# Nanobody replacements against a Pseudoalteromonas peptidase domain

The target is a peptidase S24/S26A/S26B/S26C domain-containing protein from Pseudoalteromonas, possibly a single domain of it. All structures and outcomes here are computed, and none is measured in an assay.

Target sequence: MALIISNFNKLNNYADLPSGVSGLIEKNKDATFYGIASGRSMEGVGIFDGDLLLIDRSARVRQGDVIVVVYNGQFVCKIADLKNNQLVSASDDYPPVKIKESDEYNLEGVVTSSVRMHRGSVKGTL

Starting nanobody: QVQLQESGGGLVQPGGSLRLSCAASGTDKILKQLGWYRQAPGKERELVASISKYGASLYAESVEGRFTISRDNVKNTLYLQMNSLKPEDTAMYYCRDFQSKSWGQGTQVTVSS

The site includes the target's R57–V61 loop, its acidic K100–E104 loop and the strand at Y105–L107. Numbering runs sequentially along each chain and follows no antibody scheme. A script chooses the replacements, always in the binder, and each round builds on the running best.

## CDR3 and the acidic loop

Round 1. Predicted binding verdict, R96K + K101L in the binder: improved. In CDR3, R96 only grazes target E101, whereas K96 hydrogen-bonds to the backbone of target E101 and D103. Binder K101 has no steady contact, but L101 rests against target S102. Binder Q33 and F98 also gain packing on target Y105. Lysine's amine plausibly suits the loop's carbonyls, though either replacement could be responsible. Both carry forward.

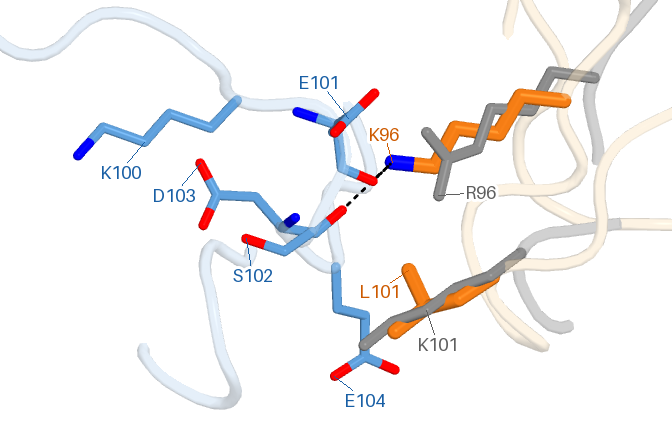
R96K + K101L beside target K100–E104, with old side chains gray, new ones orange and target residues blue. These views use one predicted model apiece and draw its polar contacts as dashes; some don't hold up in repeat predictions, and the text doesn't count them.

Round 2. In comparison to the running best, the binder carrying Y59H + Q99N shows a gain in predicted affinity. In CDR2, H59 packs against target R60 as tyrosine did. In CDR3, Q99 merely brushes target E104, while the shorter N99 hydrogen-bonds to target N106. That bond may outweigh two losses, binder Y37 on target E101 and binder K96 on the target D103 backbone. Both replacements are kept.

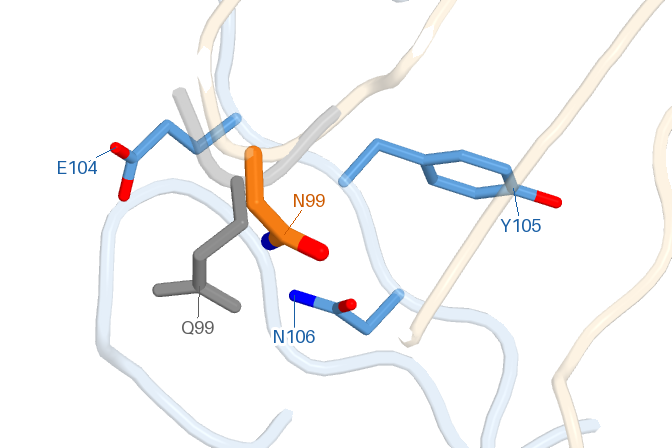
Q99N with target E104, Y105 and N106.

## CDR2 along the target's arginine loop

Round 3. Carrying Y54G + S57D, the binder forms a modelled interaction that roughly matches that of the running best. Glycine gives up most of Y54's contact with target R57. D57 retains the backbone hydrogen bonds to target A59 and V61 and adds a salt bridge to target R60, but binder H59 and E64 lose that arginine. This looks like an exchange of partners, and the running best stands.

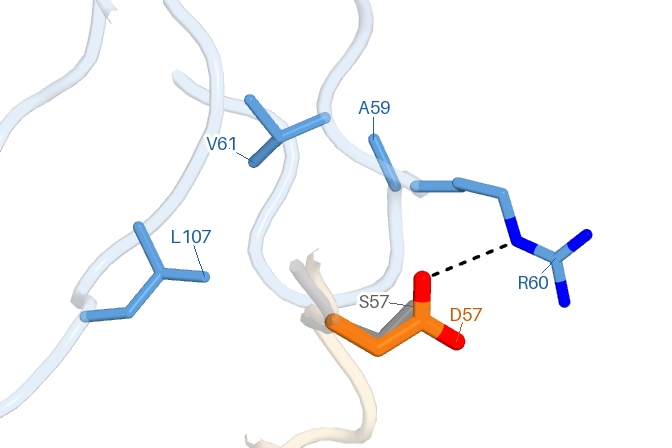
S57D with target A59, R60, V61 and L107.

Round 4. Grafting S57F + N99S onto the running best greatly loosens its predicted grip. F57 keeps the backbone bonds and takes over from binder H59 against target R60. S99 loses the hydrogen bond to target N106, a plausible cost that new packing of binder R45 on target E101 does not appear to repay.

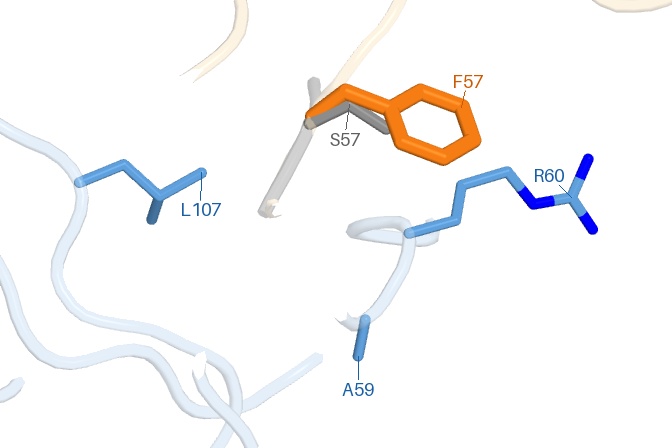
S57F with target A59, R60 and L107.

Round 5. The Y54F + L58V variant is about the same as the running best in predicted binding. F54 still lies against target R57, and V58 still reaches target V61 and L82. The tyrosine hydroxyl and leucine's extra length both seem dispensable, but neither replacement is adopted.

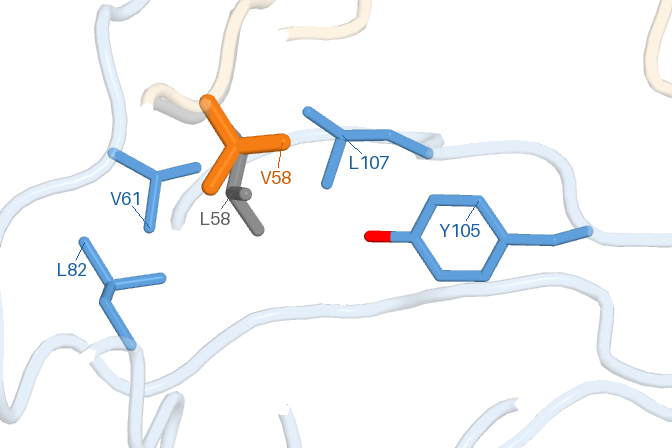
L58V with target V61, L82, Y105 and L107.

## CDR1 and its neighbors at the target strand

Round 6. With Q33L + N99E, the binder is predicted to bind far less tightly. No reliable pose emerges, so the new contacts are unknown. In CDR1, Q33 packs against target Y105 and N106 and hydrogen-bonds to the L107 backbone, a bond leucine's side chain cannot make. E99 also brings negative charge near target E104.

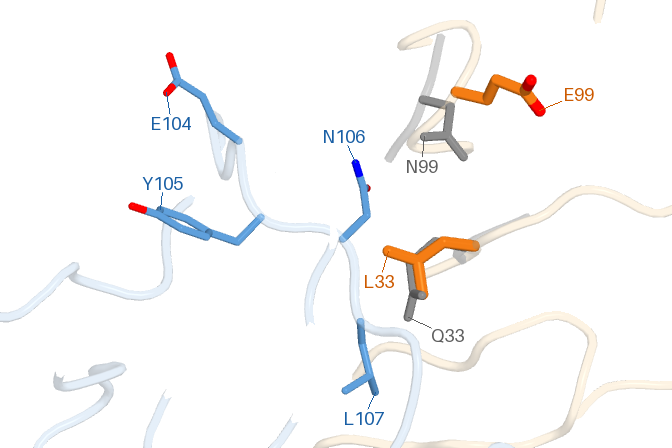
Q33L + N99E with target E104–L107.

Round 7. Predicted binding verdict, A56V + N99E in the binder: much worsened, with no dependable placement. In CDR2, A56 pairs its backbone with target R57 and touches target L107, where branched valine may not fit. N99E is shared with round 6 and could account for both results.

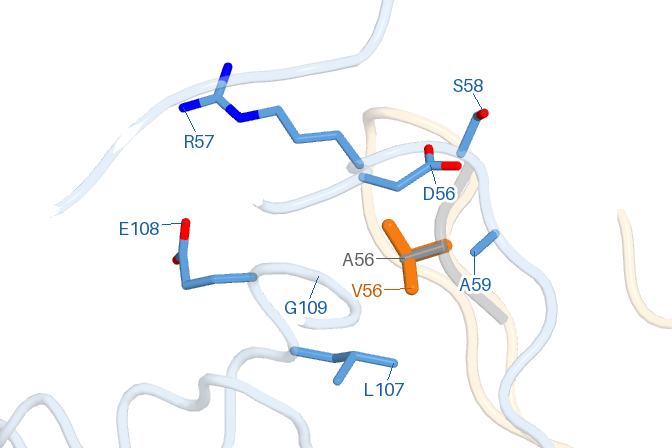
A56V with target D56–A59 and L107–G109.

Round 8. In comparison to the running best, the binder carrying K32R + Y54N shows a large loss of predicted affinity. Before the change, K32 in CDR1 hardly reaches target N106, and Y54 lies on target R57. The variant's pose is uncertain, and since round 3 tolerates losing the ring, the old contacts do not explain the drop.

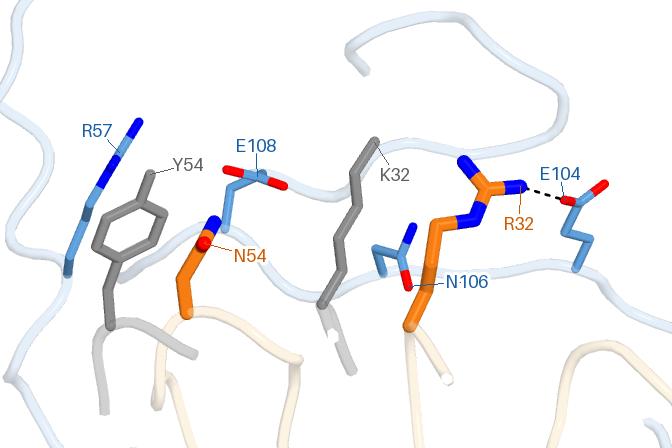
K32R + Y54N with target R57, E104, N106 and E108.

Round 9. Carrying L31P + L58A, the binder forms a modelled interaction stronger than that of the running best. Position 31 in CDR1 has no steady target contact before or after. A58 keeps target V61 but lets go of L82. The contacts do not account for the gain, though proline might steady CDR1. Both replacements join the running best.

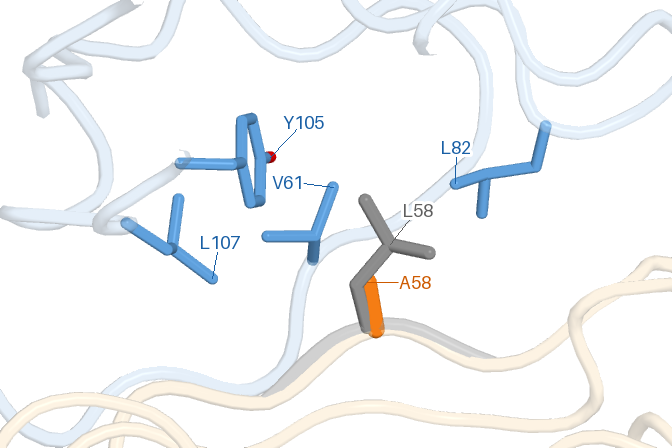
L58A with target V61, L82, Y105 and L107.

Round 10. Grafting Y54E + F98E onto the running best sharply loosens its predicted grip, leaving no trustworthy pose. Two rings are removed, Y54 from target R57 and F98 in CDR3 from target Y105. Glutamate might suit the arginine, but is probably a poor partner for a tyrosine beside an acidic loop.

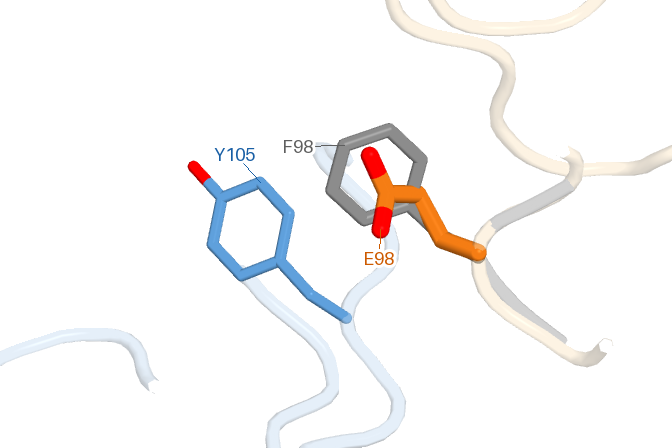
F98E, laid onto the earlier design's pose, with target Y105.

Round 11. The A56W + H59E variant is predicted to be a much weaker binder than the running best, and its position is unresolved. Tryptophan may be too large where A56 meets target R57 and L107. E59 gives up the ring that lies on target R60, and its complementary charge does not rescue the pair.

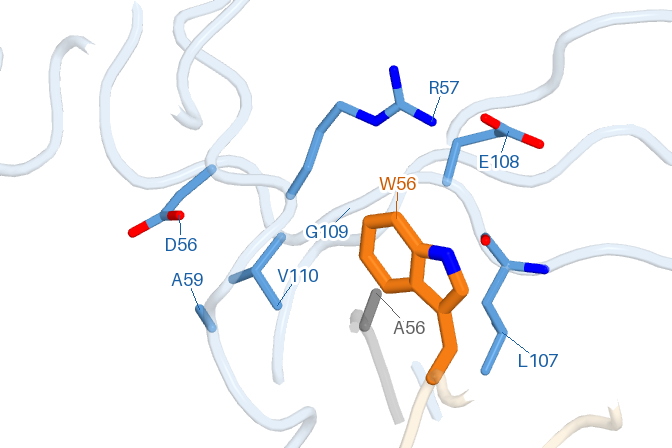
A56W with target D56, R57, A59 and L107–V110.

Round 12. With Q33I + A56I, the binder appears in the model to bind far less tightly, without a settled pose. Both original residues touch target L107. Isoleucine cannot supply Q33's side-chain hydrogen bond and may crowd the backbone pairing at binder position 56.

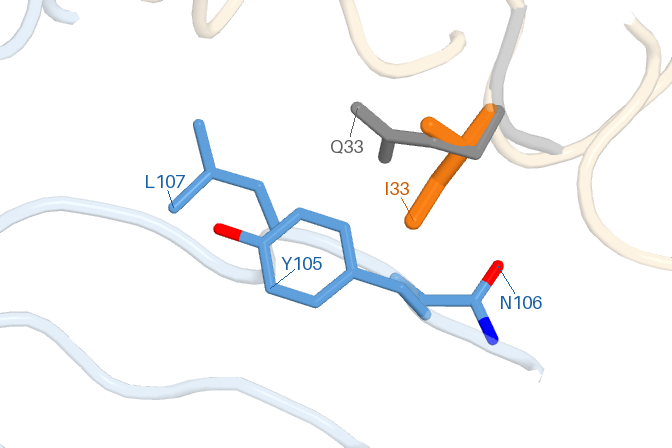
Q33I, laid onto the earlier design's pose, with target Y105–L107.

## The CDR3 and CDR2 flanks

Round 13. Predicted binding verdict, F98R + L101F in the binder: worsened. R98 still packs against target Y105, but F101 does not hold leucine's contact with target S102. Binder K96 also loses its bond to the target E101 backbone, suggesting a weaker hold on the acidic loop.

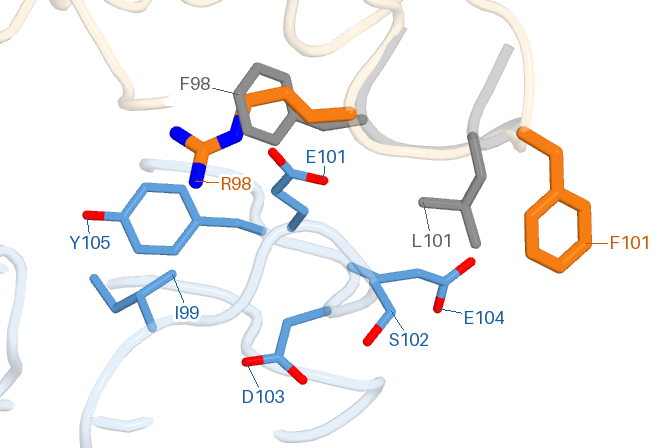
F98R + L101F with target I99 and E101–Y105.

Round 14. In comparison to the running best, the binder carrying S52Q + L101W shows a steep loss of predicted affinity. S52 in CDR2 only skims target R57 and L107, while binder L101 sits on target S102. Either larger side chain could be hard to accommodate, but no credible pose is available to check.

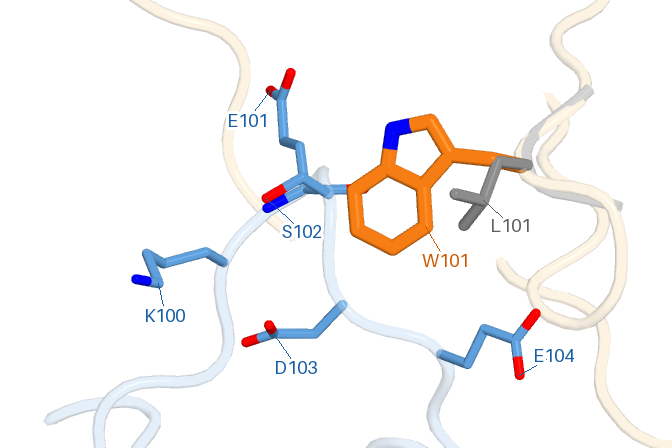
L101W, laid onto the earlier design's pose, with target K100–E104.

Round 15. Carrying S50R + L101W, the binder forms a modelled interaction far weaker than that of the running best. In CDR2, S50 scarcely meets target Y105, whereas R50 packs on it and hydrogen-bonds to its backbone. Binder Q33 and F98 lose their packing there, however, and W101 has no steady contact. The arginine seems to displace useful neighbors.

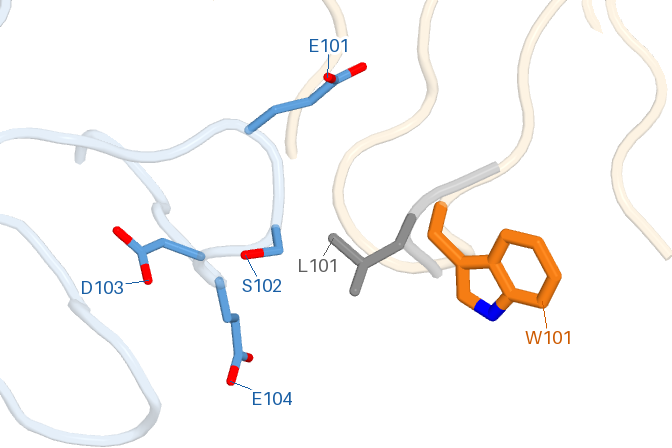
L101W with target E101–E104.

Round 16. Grafting S52V + N99Q onto the running best severely loosens its predicted grip, and the pose becomes unreliable. Q99 undoes the replacement that brought the bond to target N106. The starting design docks with glutamine there, so valine near target R57 and L107 probably contributes.

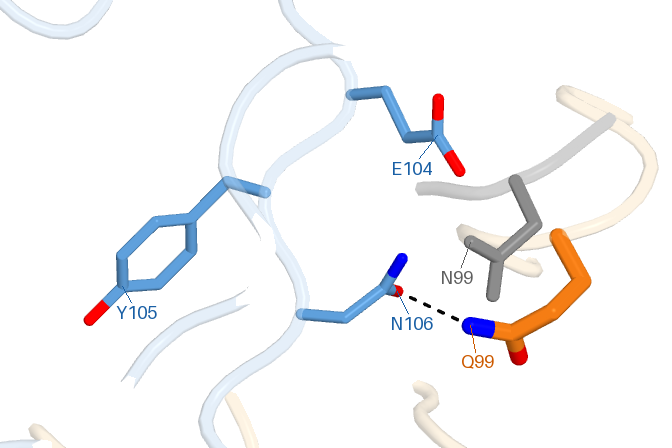
N99Q with target E104–N106.

Round 17. The Y54N + G55L variant is predicted to be a far weaker binder than the running best, with no convincing pose. Besides removing the ring from target R57, it replaces a glycine that lightly touches target R57–A59. Glycine may permit a CDR2 turn that leucine strains, although Y54N also features in round 8.

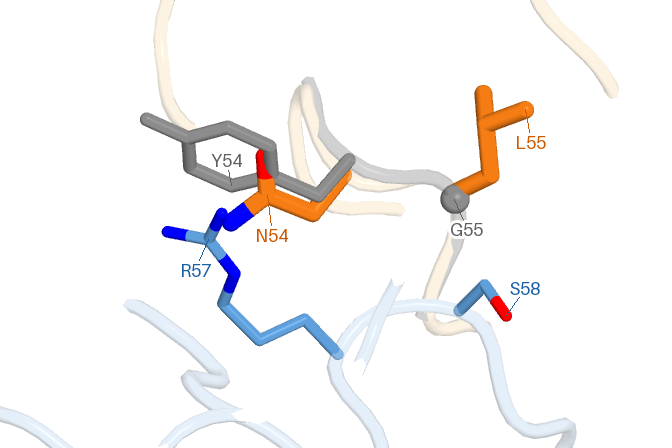
Y54N + G55L, laid onto the earlier design's pose, with target R57 and S58.

Round 18. With G55V + L101F, the binder is expected to bind much less tightly and cannot be placed with confidence. L101F, beside target S102, is compatible with a pose in round 13, which casts suspicion on valine in the CDR2 turn.

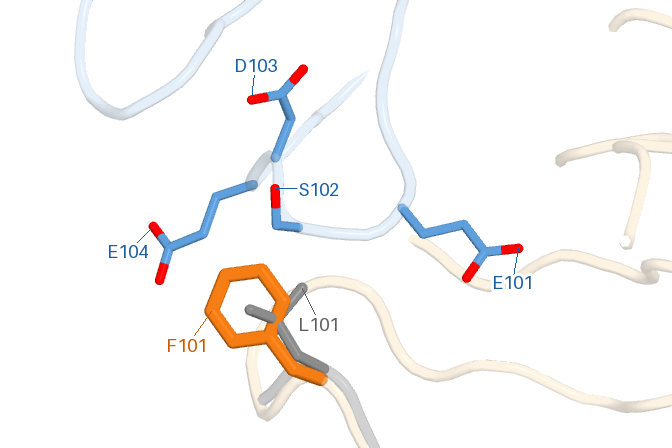
L101F, laid onto the earlier design's pose, with target E101–E104.

Round 19. Predicted binding verdict, S52F + S57P in the binder: greatly worsened, with the pose undetermined. Proline lacks the backbone NH available to S57 for pairing with target A59 and V61. Phenylalanine also adds bulk near target R57 and L107.

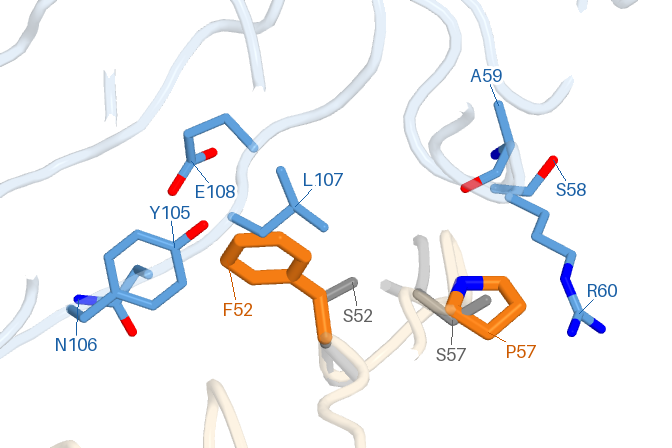
S52F + S57P with target S58–R60 and Y105–E108.

## What this target wants

The overall best comes from round 9 and carries L31P + L58A + Y59H + R96K + Q99N + K101L. Its modelled interface is confident, and its predicted binding is far better than that of the start.

Final nanobody: QVQLQESGGGLVQPGGSLRLSCAASGTDKIPKQLGWYRQAPGKERELVASISKYGASAHAESVEGRFTISRDNVKNTLYLQMNSLKPEDTAMYYCKDFNSLSWGQGTQVTVSS

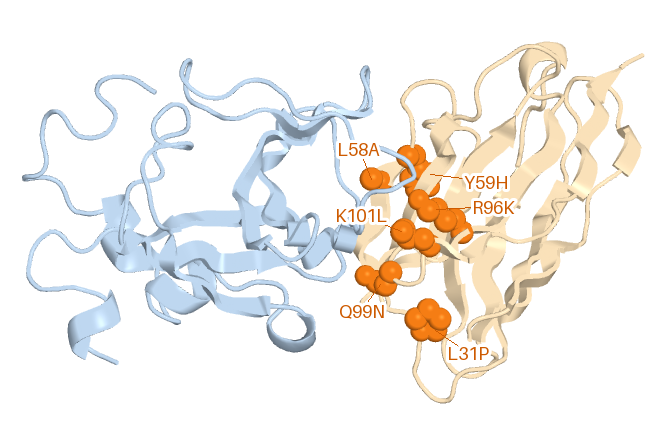
The final complex, with the target pale blue, the binder pale orange and side chains that differ from the start as orange spheres.

Because the replacements come in pairs, preferences at single positions are inferences. The predictions favor a CDR2 that pairs its backbone with target R57, A59 and V61, using a small A56 and a non-proline residue at 57. Binder positions 52 and 55 are best kept small, 58 can shrink to alanine, and H59 and E64 engage target R60.

At the target strand, they favor the binder's amides Q33 and N99 for hydrogen bonds to L107 and N106, with the ring of F98 on Y105. At the acidic loop, they favor binder K96 for the target E101 backbone and leucine at 101 against target S102. Framework R45 and W103 also hold target E101, while L47 and E61 pack on target N85 and K83.

The predictions disfavor designs with bulk at binder positions 50, 52, 55 or 56, aromatics at 101, aliphatic side chains at 33, or glutamate at 98 or 99. An added contact may bring nothing when it displaces existing ones.